# Shaping a nanobody against a Desulfobotulus DUF3303 domain-containing protein

Target sequence: MQNIEIIRICAFNEASREEAVIKAREVIETCHNGGEGVAIWTSTDQSTDMLILLKRKGDIPIKSYSMEGLQIADYFSRFGWISHSLWQDIAPMEEKTSG

Starting nanobody: QVQLVESGGGLVQAGGSLRLSCAASGRTFSELTMGWFRQAPGKEREFVAVVLAITGRTDYAHSVKGRFTISRDNAKNTVYLQMNSLKPEDTAVYYCAVFDIFSSGGAAFYWGQGTQVTVSS

The two are predicted to dock like this:
């Protein structure tokens, strides 16, 4: 099972989203190992919307936000409205082929 | 370059109160999350409380909600933990912490040296 932490940002306007994207890239570059476990997505149909996704380790459901997630959500609140949520993959992928 | 110095620990009877302080220096912390953790003998360090920099939101471990209050004074670079209705199970070394997602080399905690809190029954 995989757990992820999602910070959804609905920026105040398009310019705020562009600033938020720049800052999110800085966060990835300052994370060790080249931002492993962090992804940034921008909406293609809502020009103010973006996501920061944090992969979390563990097979047990995560019940609390990470310190990284909390600080990211707090920092990015300067760009817009924040929705912060925890998610778990409930369907394991089919397995490996022999070899 | 960051220094965190805790104070205010000590011995107190169950039901009593203590106020911990943590002064931070070496940089401005107005955009960084500050918090408190504790470690009882033979146990792993555990989360106690956090206060966010920009929104000012707070969060607490379930075991201390309603009894402990975290606050911060950005002008003094200081975070406080008011501990009321203390119980023997609150006995631990309390550590001040700053979390910095912008730290070079990745997100990092900065820790104080800790201050002992002992609650007698």
């Amino acid at each position: 099972m995989q757990n992820i932490e999602i910070i959804r940002i609905c920026a105040f306007n398009e310019a705020s989203r562009e600033e938020a994207v720049i800052k999110a890239r800085e966060v990835i570059e300052t994370c060790h190992n080249g931002g492993e476990g962090v992804a940034i997505w921008t909406s293609t149909d809502q020009s103010t919307d973006m996501l920061i996704l944090l992969k979390r380790k563990g097979d047990i459901p995560i019940k609390s936000y990470s310190m990284e997630g909390l600080q990211i959500a707090d920092y990015f609140s300067r760009f817009g409205w924040i929705s912060h949520s925890l998610w778990q993959d409930i369907a394991p992928m089919e397995e490996k082929t022999s070899g | 370059q960051v220094q965190l110095v805790e104070s205010g620990g000590g011995l107190v009877q169950a039901g009593g109160s203590l106020r911990l302080s943590c002064a931070a220096s070496g940089r401005t912390f107005s955009e960084l999350t500050m918090g408190w953790f504790r470690q009882a003998p033979g146990k792993e360090r555990e989360f106690v409380a956090v206060v966010l920099a920009i929104t000012g939101r707070t969060d607490y471990a379930h075991s201390v909600k309603g009894r402990f209050t975290i606050s911060r004074d950005n002008a003094k670079n200081t975070v406080y933990l008011q501990m009321n209705s203390l119980k023997p199970e609150d006995t631990a070394v309390y550590y001040c912490a700053v979390f910095d997602i912008f730290s070079s080399g990745g997100a990092a905690f900065y820790w104080g040296q800790g201050t002992q809190v002992t609650v007698s029954s």

Residues are numbered sequentially along each chain, not by an antibody scheme. The site on this DUF3303 protein is largely helical, centred on the stretch from target M67 to R78. The nanobody's CDR1 loop reaches target Q71 and R78, CDR2 gathers around target D74, and CDR3 lays hydrophobic side chains over target V27, M67, I72 and Y75.

All structures and effects on binding here are computed predictions, not measurements. Each mutant is compared with the parent, meaning the best design so far.

1. What happens when CDR3 takes F99→T and F109→Y? Predicted binding is sharply reduced. Both parent rings rest on target M67, with binder F99 also covering target E68 and Q71. The mutant cannot be placed reliably, so the loss of ring surface at 99 is only a plausible cause.

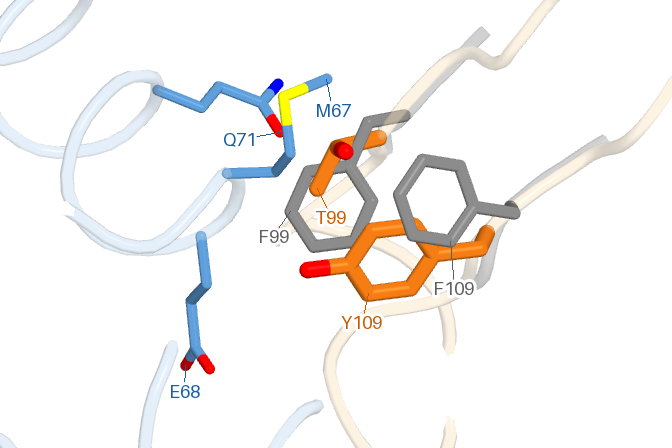
F99→T and F109→Y beside target M67, E68 and Q71, with old side chains gray, new ones orange and target residues blue. In every panel, a dashed line is a polar contact in that particular model; the text follows the consensus of the predictions, so the two can differ.

2. How do D59→Y in CDR2 and F102→W in CDR3 fare? They improve predicted binding, and both carry forward. Binder D59 has no lasting partner, whereas Y59 lies against target Y65 and L70. Binder W102 keeps target V27 and Y75 and adds K23. Broader aromatic surfaces probably help, though either swap could be responsible.

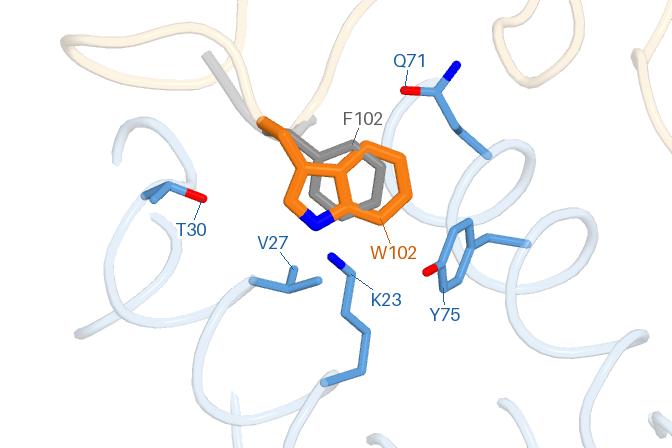
F102→W with target K23, V27 and Y75.

3. What about T33→N in CDR1 with I54→K in CDR2? Predicted binding falls steeply. Binder T33 hydrogen-bonds to target Q71, and binder I54 sits against target D74 and Y75. The mutant's placement is uncertain, but a reshaped polar group or a charge replacing hydrocarbon could upset this fit.

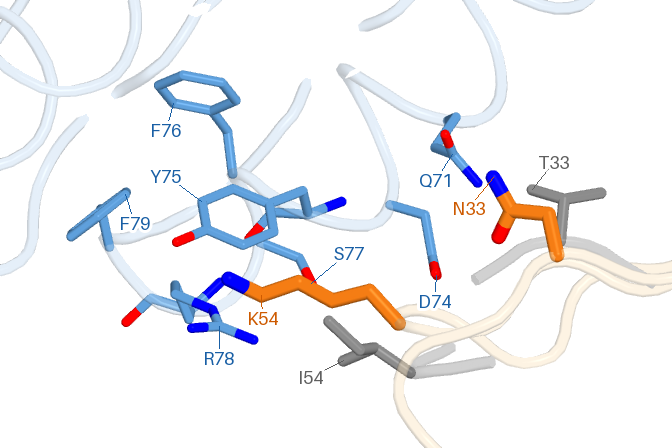
T33→N and I54→K, laid onto the parent's pose, near target Q71, D74, Y75 and R78.

4. What follows from A53→Y and T55→K in CDR2? Predicted binding is reduced. In the parent, both backbones hydrogen-bond to target D74, as does the threonine hydroxyl. No dependable pose emerges for the mutant; losing that hydroxyl or crowding the loop may outweigh any attraction between lysine and aspartate.

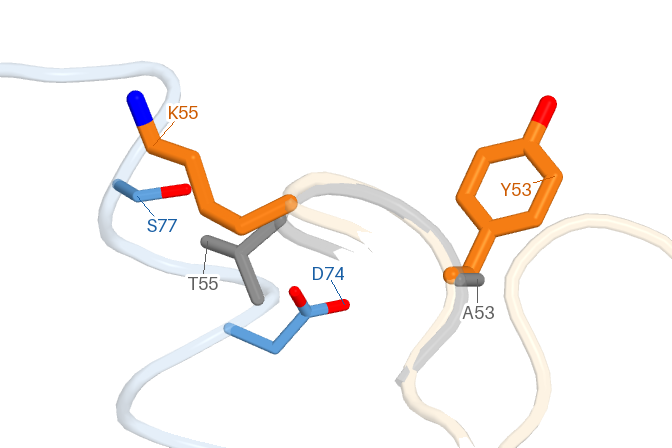
A53→Y and T55→K beside target D74 and S77.

5. Suppose CDR2 takes L52→Y and I54→V instead? The result is a large reduction in predicted binding. Binder L52 fits against target L70 and D74, and binder I54 against target D74 and Y75. Tyrosine may be too bulky or valine too short, but the modelled complex is too uncertain to say.

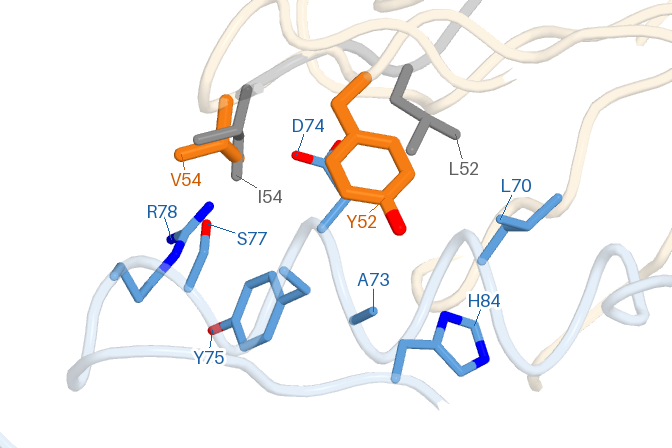
L52→Y and I54→V near target L70, D74 and Y75.

6. Where do I54→G in CDR2 and A107→T in CDR3 lead? Predicted binding is greatly reduced, with no trustworthy pose. Glycine removes the side chain that meets target Y75 and may loosen the loop. Threonine could also disturb the backbone hydrogen bond between binder A107 and target T30.

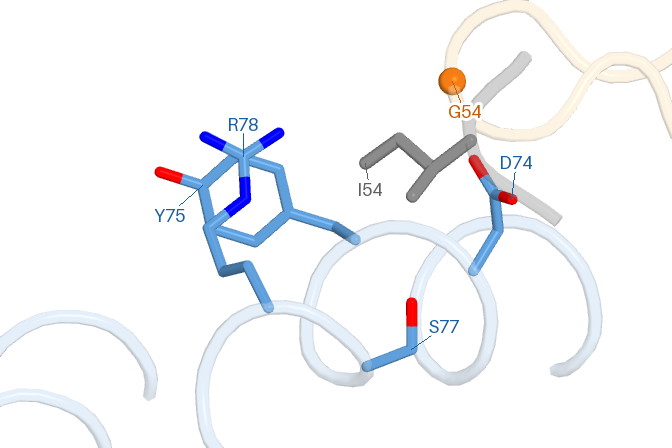
I54→G beside target D74 and Y75.

7. What does F109→W do alone in CDR3? Predicted binding improves, making this mutant the parent. Old and new rings both lie on target M67, so the gain comes without a new partner. The larger indole probably covers the flexible, sulfur-containing side chain more fully.

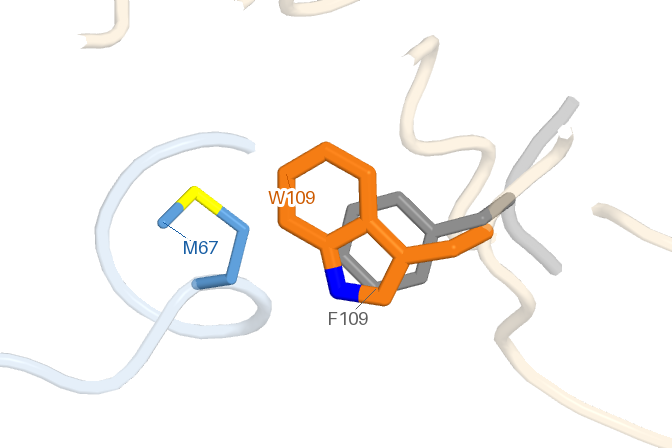
F109→W beside target M67.

8. How does I54→E in CDR2 combine with G105→Y in CDR3? The pair strongly reduces predicted binding. Binder E54 keeps the backbone bond to target D74 and forms a salt bridge with target R78, but leaves target Y75. Binder Y105 only grazes target N33, where glycine has no steady contact. The new charge pair apparently cannot cover the cost of these swaps.

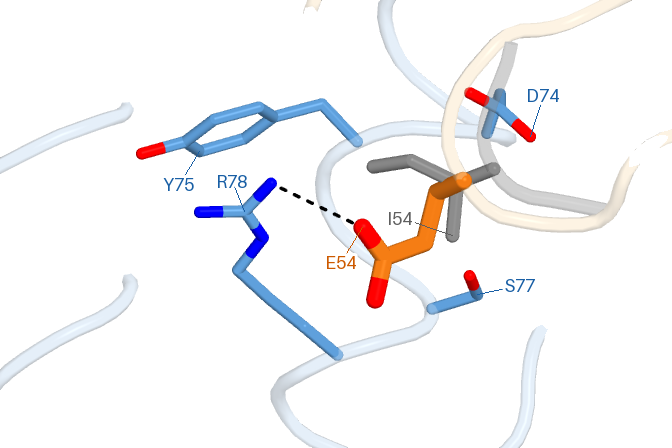
I54→E with target D74, Y75 and R78.

9. What comes of L32→P in CDR1 and Y59→A in CDR2? Predicted binding drops a long way. Alanine no longer reaches target L70, and binder W102 loses target K23. Proline, like leucine, just brushes target Q71, but it restricts the backbone, so lost packing and altered loop shape are both candidates.

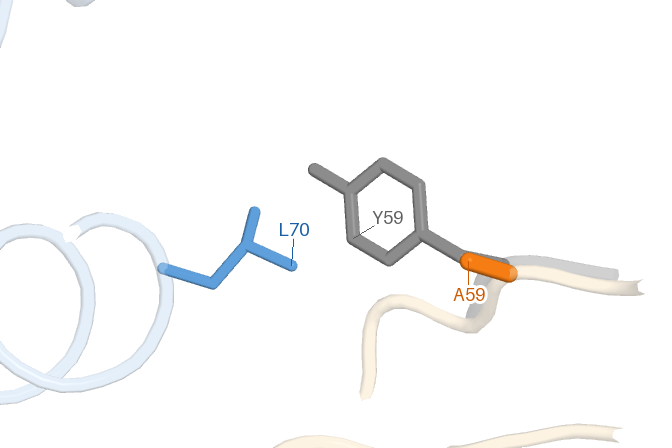
Y59→A beside target L70.

10. And I54→E by itself? Predicted binding is reduced. Glutamate again trades packing on target Y75 for a salt bridge to target R78, while binder W102 slips off target K23. Hydrophobic contact seems more valuable here than charge pairing. The steeper fall in mutant 8 suggests that G105→Y adds a penalty in that pairing.

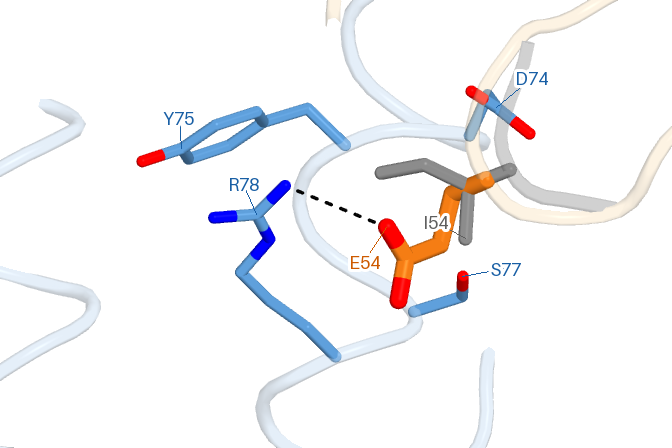
I54→E near target D74, Y75, S77 and R78.

11. What is the effect of T33→R in CDR1? It reduces predicted binding severely. The compact threonine hydrogen-bonds to target Q71, whereas the arginine mutant finds no convincing placement. Arginine can donate hydrogen bonds too, but is probably too long for this space.

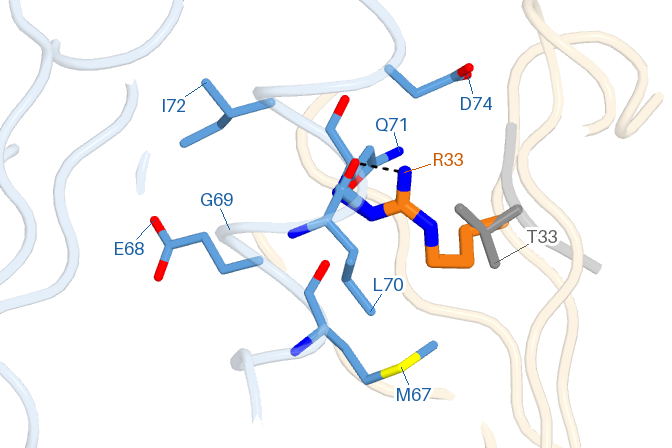
T33→R near target M67, L70, Q71 and D74.

12. Does D100→E in CDR3 make a difference? Yes, predicted binding is much reduced. Both acids make only glancing contact with target Q71, so the contacts do not explain the result. Aspartate may help set the shape of the loop.

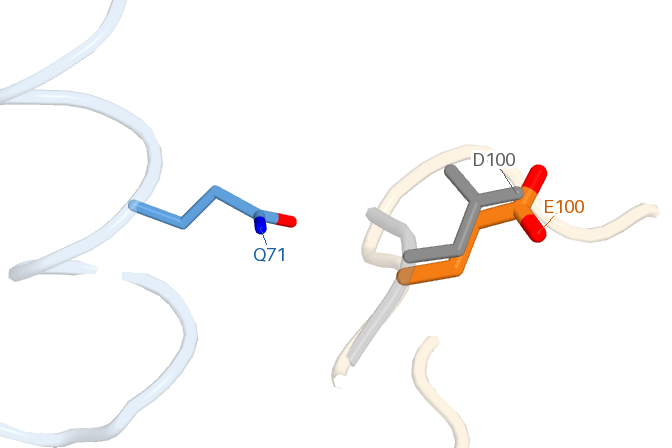
D100→E beside target Q71.

13. How does the nanobody respond to L52→G in CDR2 and I101→K in CDR3? Predicted binding is heavily reduced, and the pose is unresolved. Glycine removes the side chain resting on target L70 and D74. Lysine brings a charge where isoleucine nestles among target E68, Q71 and I72. Either could spoil close packing.

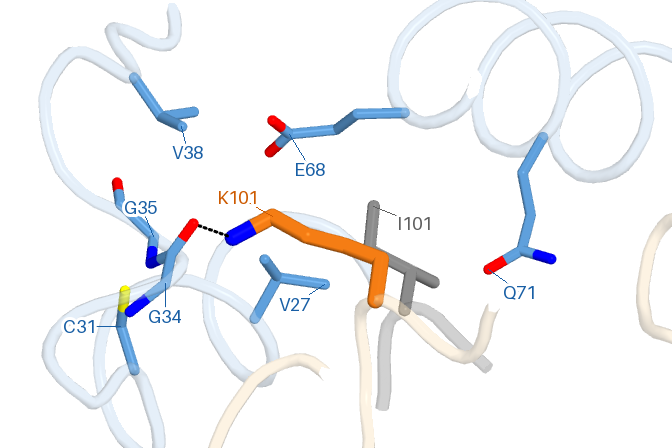
I101→K near target V27, C31, E68 and Q71.

14. What if CDR3 takes I101→V and S103→A? Predicted binding is essentially unchanged, and the parent stays. Valine preserves isoleucine's contacts, and alanine skims target T30 as serine does. Elsewhere, target Y75 exchanges binder I54 for binder E31, and binder W102 gains target E26. A smaller branched hydrophobe appears acceptable at 101.

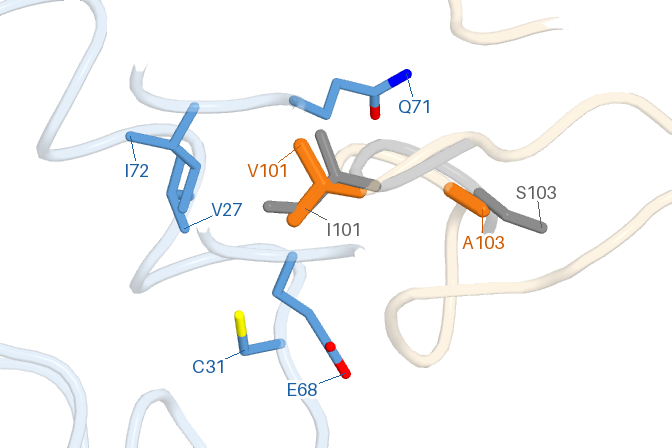
I101→V and S103→A with target E68, Q71 and I72.

15. How do V50→M in CDR2 and W102→M in CDR3 turn out? They reduce predicted binding by a wide margin. Binder M50 reaches target L70 as well as M67. Binder M102 keeps target V27 and gains E26, but gives up K23 and Y75, and binder I54 also loses target Y75. Uncovering that tyrosine is a likely cost, though neither swap is isolated.

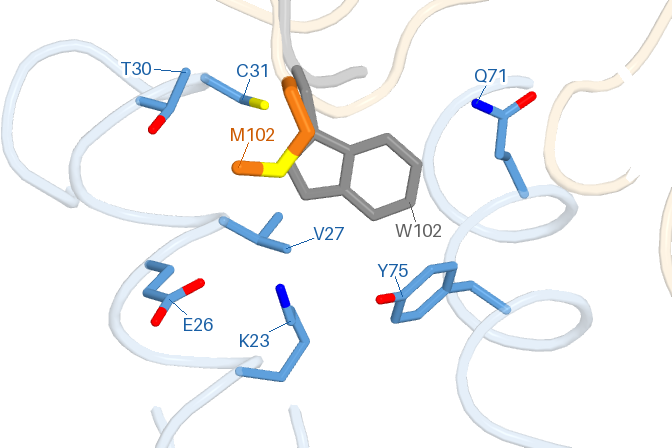
W102→M with target K23, E26, V27 and Y75.

16. What do F99→P and S103→R bring to CDR3? A large drop in predicted binding follows, without a reliable pose. Proline removes both the ring lying on target M67, E68 and Q71 and the backbone NH at a position that hydrogen-bonds to Q71. Arginine's bulk near target T30 may contribute too.

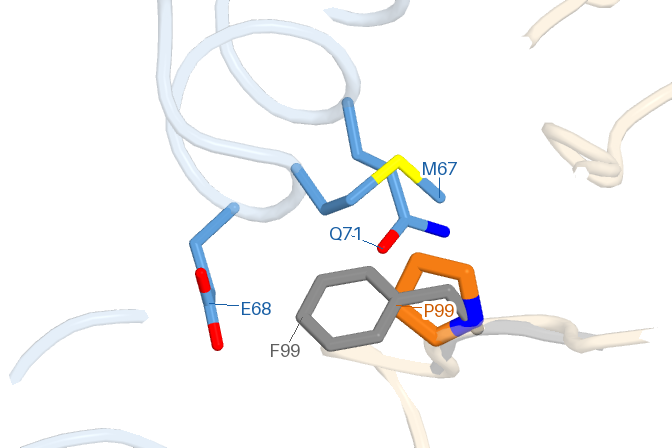
F99→P beside target M67, E68 and Q71.

17. Where does D100→A in CDR3 leave the design? Predicted binding is reduced. Position 100 still hardly meets target Q71, yet binder T33 loses its hydrogen bond to that residue and binder W102 loses target K23. With glutamate also disfavored, aspartate's particular length and polarity may support the surrounding loops.

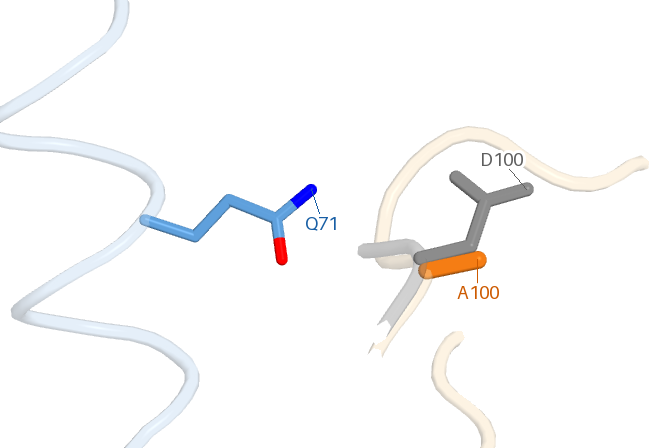
D100→A beside target Q71.

18. What about L52→F in CDR2 with F99→Y in CDR3? Predicted binding is sharply reduced, and the mutant's contacts cannot be assigned with confidence. A rigid ring may crowd target L70 and D74, or the added hydroxyl may fit poorly near target M67, E68 and Q71.

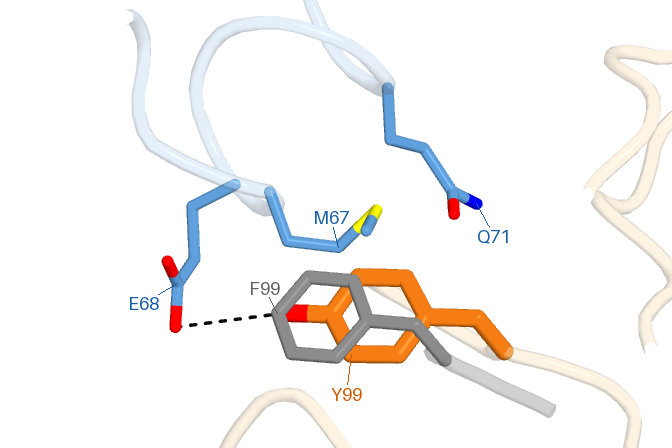
F99→Y with target M67, E68 and Q71.

19. What happens with G105→Y and A107→E in CDR3? Predicted binding is improved, and both swaps are kept. Glycine has no steady partner and alanine only brushes target C31 and E68; their replacements lightly touch target H32. Nearby, binder I101 and S103 gain backbone-to-backbone hydrogen bonds with target H32, and binder W102 adds packing on target Q71. The pair may reposition the loop, though neither swap can take the credit alone.

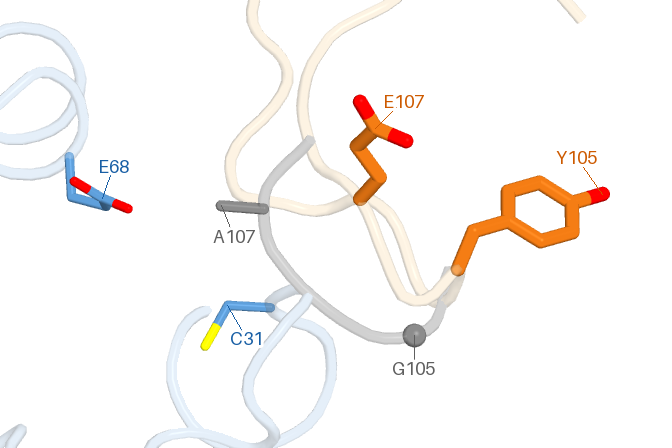
G105→Y and A107→E near target C31 and E68.

Mutant 19 is the best design overall, carrying D59→Y, F102→W, G105→Y, A107→E and F109→W. Its predicted binding is greatly improved over the start, and its interface is modelled with moderate confidence.

Final nanobody: QVQLVESGGGLVQAGGSLRLSCAASGRTFSELTMGWFRQAPGKEREFVAVVLAITGRTYYAHSVKGRFTISRDNAKNTVYLQMNSLKPEDTAVYYCAVFDIWSSYGEAWYWGQGTQVTVSS

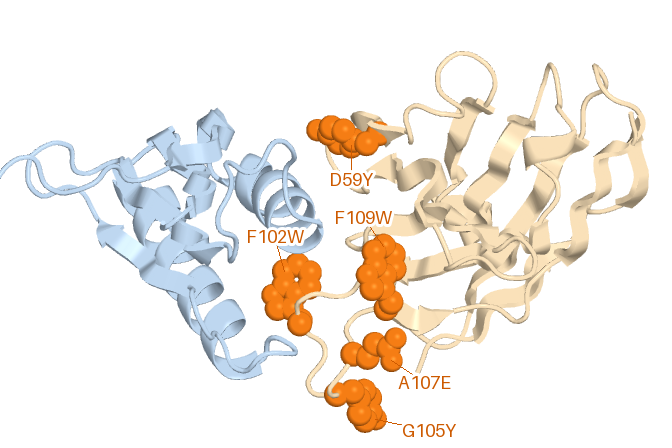
The final complex, with the target pale blue, the binder pale orange and side chains that differ from the start as orange spheres.

For this target, the predictions favor hydrogen bonds surrounded by closely fitted hydrophobic side chains. Target Q71 pairs with the small binder T33 and the backbone of binder residues 99 and 101. Target D74 takes the backbone of binder residues 53 to 55 and the T55 hydroxyl, target H32 meets the CDR3 backbone, and target R78 pairs with binder E31.

Around these bonds, the favored binder has tryptophan at 109, aromatic rings at 59, 99 and 102, leucine at 52, isoleucine at 54, and isoleucine or valine at 101, although much of that evidence comes from paired swaps. Binder D100 and the Y105 and E107 pair seem to help indirectly. The predictions argue against replacing D100, putting long or charged side chains at 33 and 54, and stripping away the rings that cover target M67, L70 and Y75.